# Mutational analysis of a nanobody designed against ASCC3

The target is a Rhabditida protein inferred by orthology to be activating signal cointegrator 1 complex subunit 3 (ASCC3), possibly a single domain of it.

Target sequence: MELSQMLTQAMYTNESYMKQIPHCTPALLERCNEKKVSTVFDLLDLEDDVRSELLQMNAEQMLNVAKFCNNYPSIEVEYRIENDGTVNIGDTVSVSVEMDRDNDQNGMAPPVIAPLFPQKRKEEGWWLVIGDSATNSLFSIKRLTVHQKAKMTLDFTAQNAGKMNYKLYFICDSYLGVDQEFDLKFRVEEPGRSRKRPRDED

Starting nanobody and first reference, numbered sequentially: QVQLQESGGGLVQAGGSLRLSCVASGRITNSDLMVWFRQAPGKERKFVAAIAGGVTEYAESVKGRFTISRDNAKNTVHLQMNSLKPEDTAVYYCHSGNLDTGESYWGKGTQVTVSS

Predicted starting complex, target first:
């Protein structure tokens, strides 16, 4: 089960992300599938003549697609676990996240262009989520707007001892195909436990 | 299909309280994300509060005043709104995201009006 899917727009996980493009038709979806263009970033990476042949749109339609692509978010994410020492059961684990939009958007997140949902919100919104996909558990969630740059700290309580392999998710509520996920790995010790034994003890 | 129905809105004086409810007509689980959004006249729909798997998140403007909670036995999510302000006036929408399918659903909204 994918935590990112619970926060997306009302589309099935197996539906094409290309449906969000202005003037999208079933014929365009078939051409995208045949040429293995499955994301808006795939579309943007095409050579100009290949993209034109794929879209088969008039000048007005191409302008609308260009406006959509210009507003489609591309955000670089850096994160780290701030705890320096041993993490014990009951401790607060803090994760700092820095987000940096690749394109200069006049210091502001641009309006959302969503042709399938014209009555919906115009403001791009994001979630940061820390969870464990193996147990379908969620430990921290934050809501934010990302303009040019944003910083956020997520906190949660360490509840179990052992090696943790959690995930940090960065999820858009307005566009499909922009979500990112990252590994969060750390160790949690039991309270008051002595570390006198070697790790290789038989 | 899941259908969401909000209730509990109304007219209240500033400083007063209201409790909103969102009842789901289909199965929701403790790990489903349940969200309250609000939309003031002429403005975009804004995040208010969320609950999933025992964790909660609040918009900064409502922290300490609003509390989201879930009653799984009744398939219901609540939003307790205390110390209400005129700027809390909006239509409040319930939103559900299903972890297994990626499907999401919206309620039709309930009006909250806070007078000074």
């Amino acid at each position: 089960m994918e935590l990112s899917q619970m926060l997306t727009q009302a589309m099935y996980t197996n539906e094409s992300y290309m449906k969000q493009i202005p003037h999208c038709t079933p014929a365009l979806l078939e051409r995208c599938n045949e040429k293995k263009v499955s994301t808006v970033f795939d579309l943007l990476d095409l050579e100009d003549d290949v993209r034109s042949e794929l879209l088969q749109m008039n000048a007005e339609q191409m302008l609308n697609v260009a406006k959509f692509c210009n507003n489609y978010p591309s955000i670089e994410v850096e994160y780290r676990i701030e705890n320096d020492g041993t993490v014990n059961i009951g401790d607060t684990v803090s994760v700092s996240v820095e987000m940096d939009r690749d394109n200069d958007q006049n210091g502001m997140a641009p309006p959302v262009i969503a042709p399938l949902f014209p009555q919906k919100r115009k403001e791009e919104g994001w979630w940061l989520v820390i969870g464990d996909s193996a147990t379908n558990s969620l430990f921290s969630i934050k809501r934010l707007t990302v303009h040019q740059k944003a910083k956020m700290t997520l906190d949660f309580t360490a509840q179990n001892a052992g090696k943790m392999n959690y995930k940090l998710y960065f999820i858009c509520d307005s566009y499909l195909g922009v979500d990112q996920e990252f590994d969060l790995k750390f160790r949690v010790e039991e309270p008051g436990r002595s570390r006198k034994r070697p790790r290789d003890e038989d | 299909q899941v259908q969401l129905q909000e209730s509990g809105g109304g007219l209240v004086q500033a400083g007063g309280s209201l409790r909103l409810s969102c009842v789901a007509s289909g199965r929701i689980t403790n790990s489903d994300l349940m969200v309250w959004f609000r939309q003031a006249p002429g403005k975009e729909r804004k995040f208010v509060a969320a609950i999933a798997g025992g964790v909660t998140e609040y918009a900064e403007s409502v922290k300490g005043r609003f509390t989201i909670s879930r009653d799984n036995a009744k398939n219901t999510v609540h939003l307790q709104m205390n110390s209400l302000k005129p700027e809390d006036t909006a239509v409040y929408y319930c939103h559900s995201g299903n972890l297994d399918t990626g499907e999401s659903y919206w309620g039709k909204g309930t009006q909250v009006t806070v007078s000074s």

All structures and outcomes here are computational predictions, and none has been measured.

## E57V/T101W

Binder E57, in CDR2, lies against target I141 and K142 and hydrogen-bonds to the R143 backbone; T101, in CDR3, grazes target T13. E57V/T101W is predicted to be highly unfavorable for binding. No reliable pose emerges. Valine has no hydrogen-bonding side chain and tryptophan adds bulk, so either could be responsible.

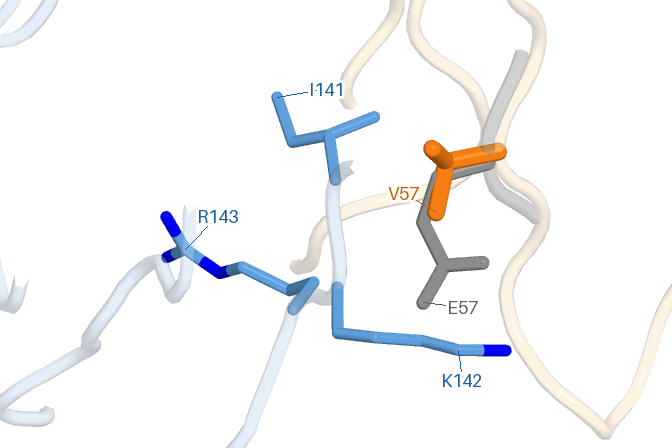
E57V on the reference pose near target I141, K142 and R143, with the old side chain gray, the new one orange and target residues blue. Here and below, any dashes link polar atoms that lie close in one sampled model; some don't hold up in repeat predictions, and the text doesn't count them.

## S104N

Binder S104, in CDR3, only brushes target T8. The S104N variant is expected to keep roughly the affinity of the reference, which stays unchanged. N104 finds no stable partner, and a shift in pose separates binder L33 from target M6 and L7, and binder L99 from M6. These contacts may be dispensable.

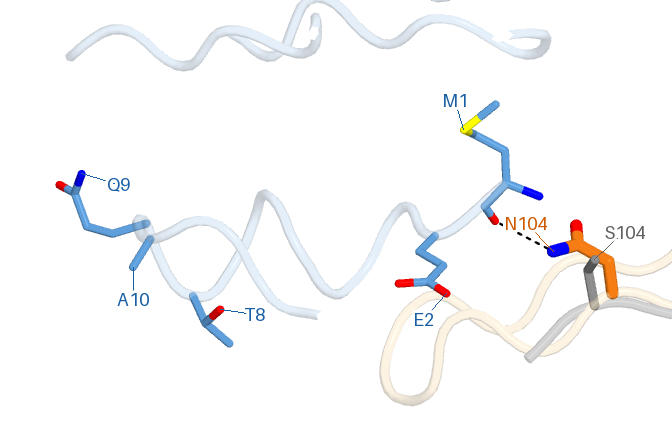
S104N beside target T8, Q9 and A10.

## L99Q/S104D

Binder L99, in CDR3, rests on target M1, L3 and M6, while S104 is peripheral. In terms of predicted binding, L99Q/S104D makes the binder far inferior to the reference. The complex cannot be modelled reliably. A polar glutamine may suit this hydrophobic patch poorly, although the added charge could also matter.

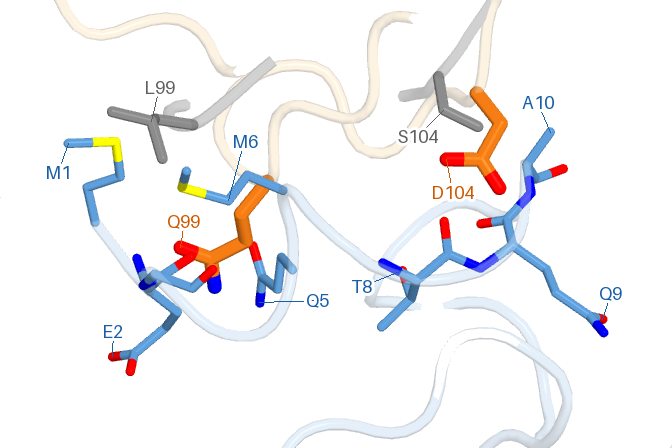
L99Q/S104D on the reference pose near target M1, L3, M6 and T8.

## A52K/E57Y

In CDR2, binder A52 contacts target L138, and E57 engages the target strand at I141 to R143. The A52K/E57Y variant loses much of its predicted affinity. Its placement is uncertain; lysine may crowd L138, or tyrosine may fail to reproduce the glutamate's hydrogen bond.

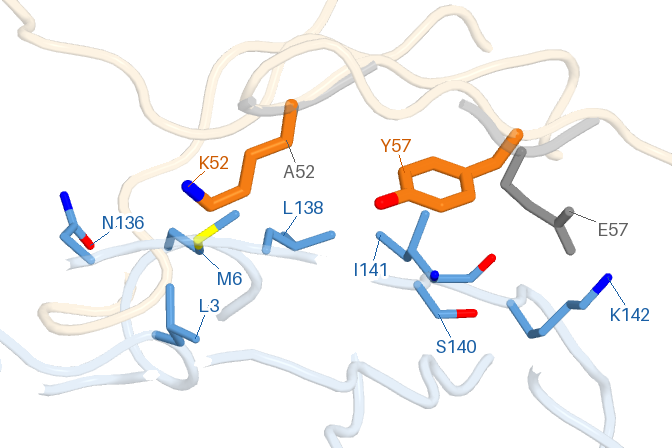
A52K/E57Y on the reference pose near target L138, I141 and K142.

## L33I/A52Y

Binder L33, in CDR1, touches target M6, L7 and I141, and A52 sits against L138. All told, the L33I/A52Y variant is predicted to bind far more weakly. No dependable pose is found. Tyrosine may overfill the alanine's space, but this pair alone cannot assign the cause.

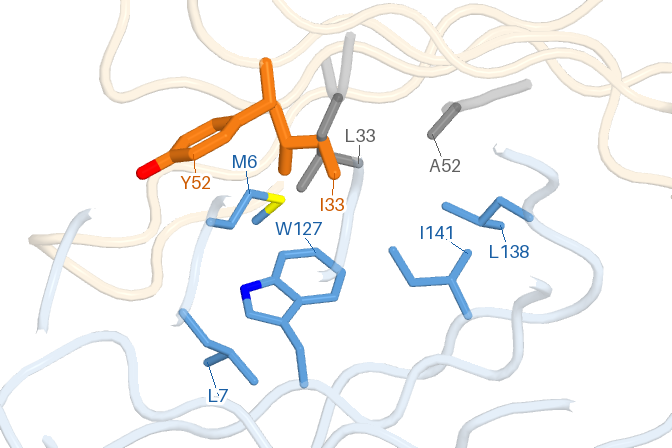
L33I/A52Y with target M6, L7, L138 and I141.

## G53N/S104A

Binder G53, in CDR2, and S104 make only glancing contact with target L138 and T8, respectively. The computed effect of G53N/S104A is reduced target engagement. The pose becomes uncertain, and such marginal contacts do not explain the loss.

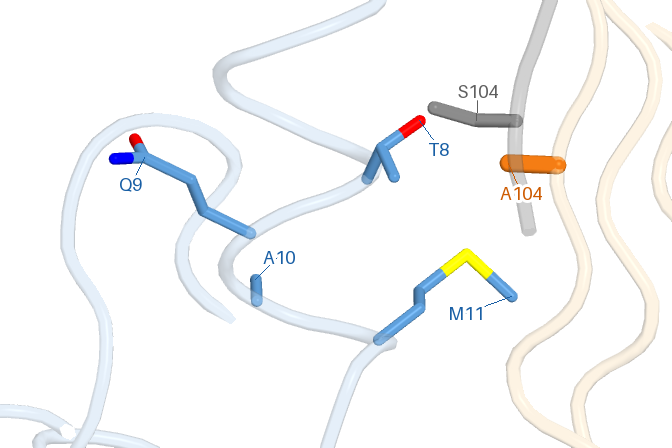
S104A beside target T8, Q9 and A10.

## T56R/E57S

Binder T56, in CDR2, skims target I141, next to the hydrogen bond from E57 to R143. T56R/E57S is predicted to be unfavorable for binding. No pose is well supported. Removing an acid and adding a base beside target K142 and R143 plausibly worsens the electrostatics.

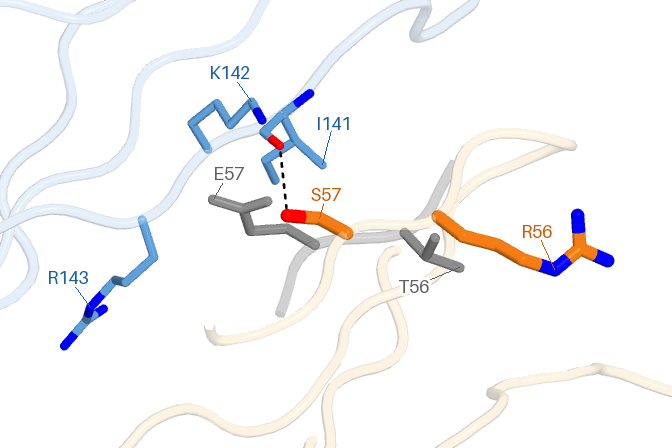
T56R/E57S with target I141, K142 and R143.

## L33I

L33I alone alters the binder leucine that spans target M6, L7 and I141. The variant should, by prediction, about match the affinity of the reference, and it is not adopted. I33 retains only I141, again suggesting that the M6 and L7 contacts are expendable. This tolerance implicates A52Y in the earlier double mutant.

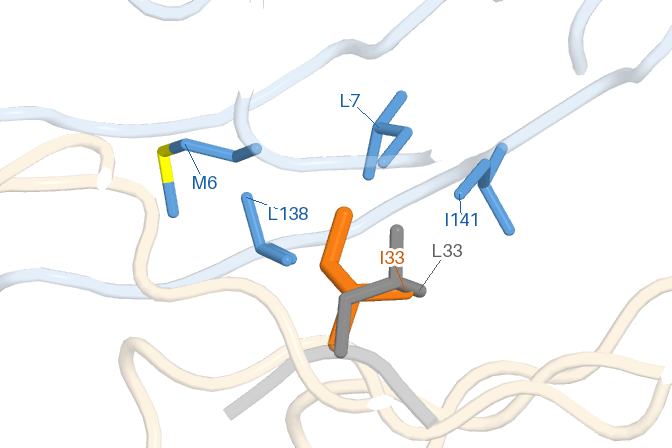
L33I with target M6, L7 and I141.

## E57Q/L99F

Binder E57 meets the target strand around K142, and L99 covers target M1, L3 and M6. For modelled binding, E57Q/L99F leaves the binder much inferior to the reference. No credible pose results. Glutamine keeps the glutamate's shape, so its missing charge may matter, but the bulkier F99 is an equally possible cause.

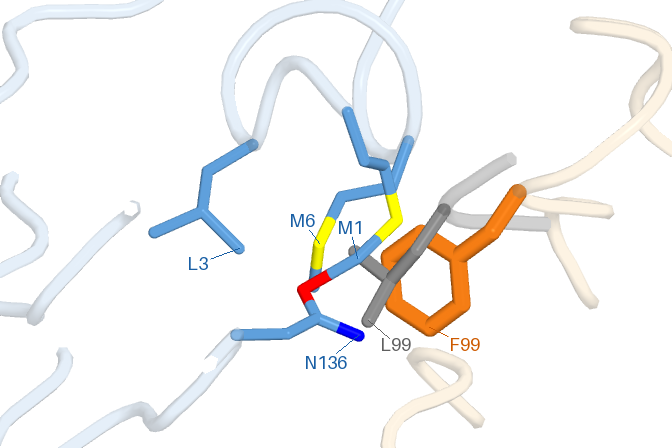
L99F on the reference pose near target M1, L3 and M6.

## V55R/S104D

Binder V55, in CDR2, nestles against target L138 and F139, whereas S104 hardly reaches T8. The V55R/S104D variant suffers a large loss of predicted affinity. Its position is unresolved. A long, charged arginine seems ill suited to these nonpolar residues, although S104D also appeared in an earlier steep decline.

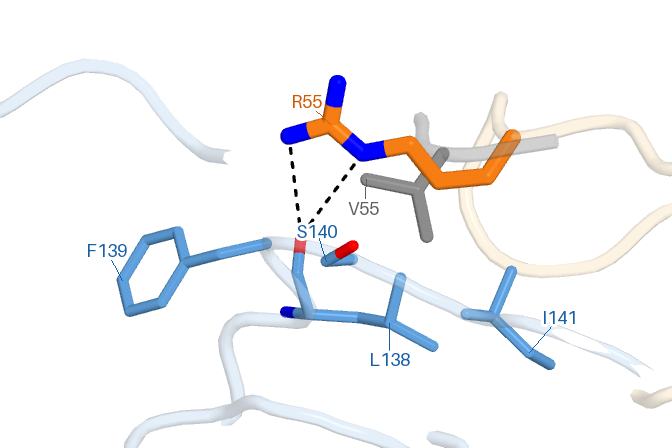
V55R with target L138, F139, S140 and I141.

## V55W

V55W enlarges the same binder valine beside target L138 and F139. Overall, the variant is computed to bind much more weakly. It yields no trustworthy pose. Since tryptophan is hydrophobic, size is the likelier problem, which would also fit the arginine result.

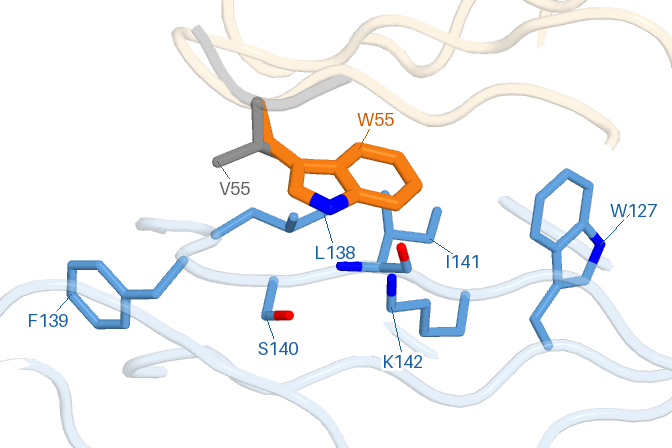
V55W on the reference pose near target L138, F139 and I141.

## D100F

Binder D100, in CDR3, has only slight contact with target M1. With D100F, predicted target engagement improves, and this variant becomes the reference. In a shifted pose, F100 lies against target S133, N136 and L138, and binder E44 reaches target E123; binder L33 leaves M6 and L7, and L99 leaves M6. An aromatic ring is probably easier to bury here than a carboxylate.

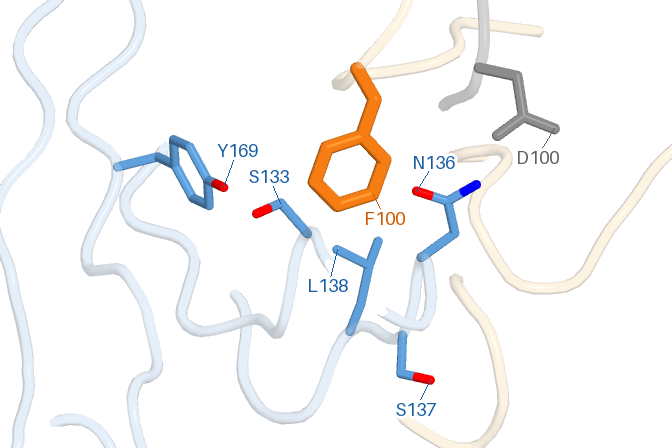
D100F, with the old binder laid onto the new pose, near target S133, N136 and L138.

## T56G/S104N

Binder T56 was at most a marginal partner of target I141, and S104 now has no consistent contact. T56G/S104N is predicted to be strongly unfavorable for binding. The pose is no longer dependable. Glycine may loosen CDR2, given that S104N was tolerated alone, though that was on an earlier reference.

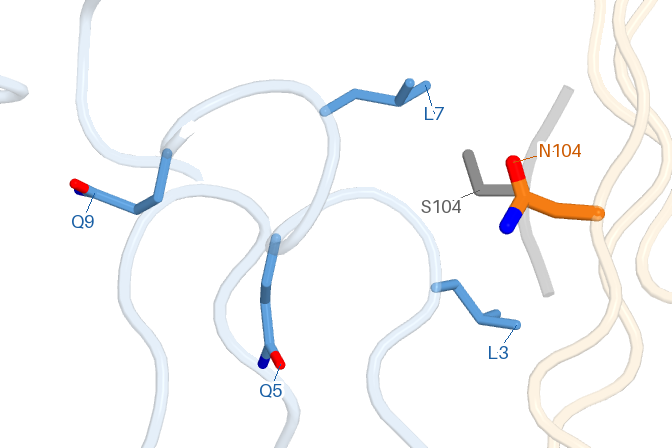
S104N near target L3, Q5, L7 and Q9.

## L33M

In the current reference, binder L33 leans on target W127. The L33M variant is expected to lose affinity. The pose shifts, and M33 touches both W127 and I141. The added contact does not explain the decline; methionine's flexibility may carry a cost.

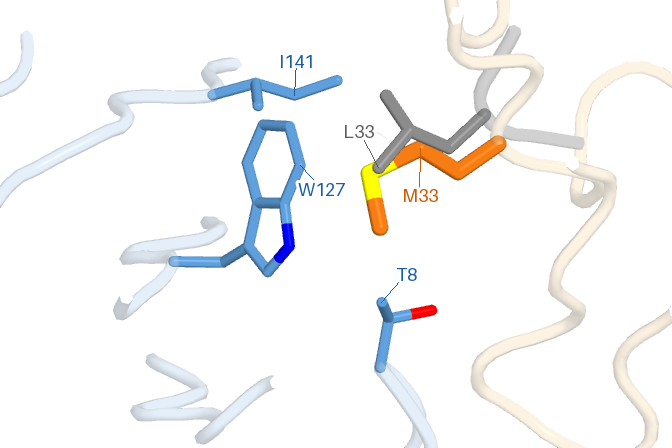
L33M with target T8, W127 and I141.

## G53K/T101V

Neither binder G53 nor T101 has a persistent target partner in the reference. In terms of predicted binding, G53K/T101V makes the binder superior, and both mutations are carried forward. K53 hydrogen-bonds to the target N136 backbone and lies along N136 and L138, while V101 has no stable contact. As the pose shifts, binder V55 meets L138, L99 meets W127, and F100 trades S133 and N136 for I171. Lysine's long reach may help, but neither mutation is tested alone.

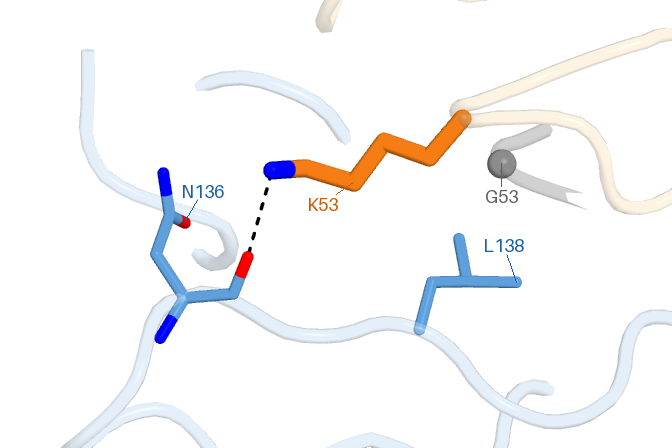
G53K with target N136 and L138.

## L33F/F100I

Binder L33 rests on target W127, and F100 now contacts target L7, T8, Q9 and I171. The L33F/F100I variant gains predicted affinity and becomes the reference. F33 bridges target M6, L7, W127 and I141, while I100 settles against Q9, M11 and L176. Binder D32 and K53 gain hydrogen bonds to the target M1 backbone, and V101 reaches target D173. A broad, rigid ring may fill the site better than leucine or methionine, although the two mutations' contributions cannot be separated.

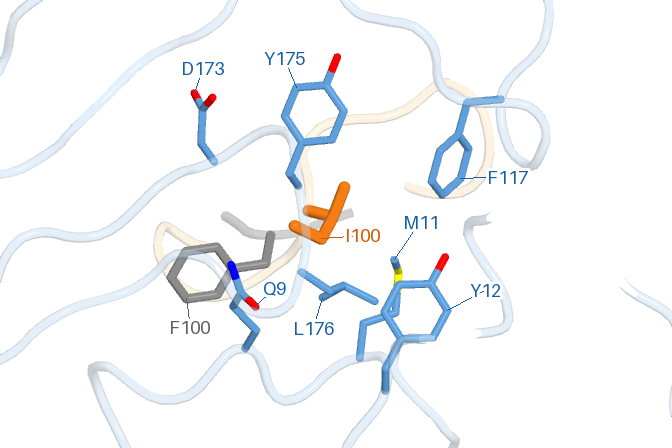
F100I with target Q9, M11, D173 and L176.

## Interface requirements

The best design carries L33F, G53K, D100I and T101V. It has a confidently modelled interface and is predicted to bind far better than the starting nanobody.

Final sequence: QVQLQESGGGLVQAGGSLRLSCVASGRITNSDFMVWFRQAPGKERKFVAAIAKGVTEYAESVKGRFTISRDNAKNTVHLQMNSLKPEDTAVYYCHSGNLIVGESYWGKGTQVTVSS

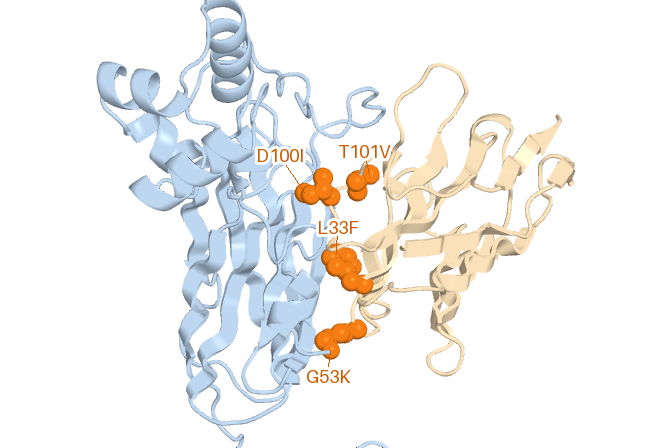
The final complex, with the target pale blue, the binder pale orange and side chains that differ from the start as orange spheres.

The predictions favor hydrophobic coverage of target W127 and I141. Binder F33 touches both, with V35, F47 and A50 also around W127. In CDR3, they favor a nonpolar residue over aspartate at position 100, the only gain traced to a single mutation. In the final model, I100 faces target M11 and L176, and V101 forms a backbone hydrogen bond with target D173.

Polar anchors complete the modelled interface. Binder E57 and K53 hydrogen-bond to the target backbone at R143 and M1, respectively, and framework K46 forms a salt bridge with target E123. Every variant replacing E57 fares worse, though each carries a second mutation.

The predictions argue against bulky residues at binder positions 52 and 55, near target L138, and against methionine at 33. More tentatively, they favor retaining T56 and L99 and avoiding aspartate at 104.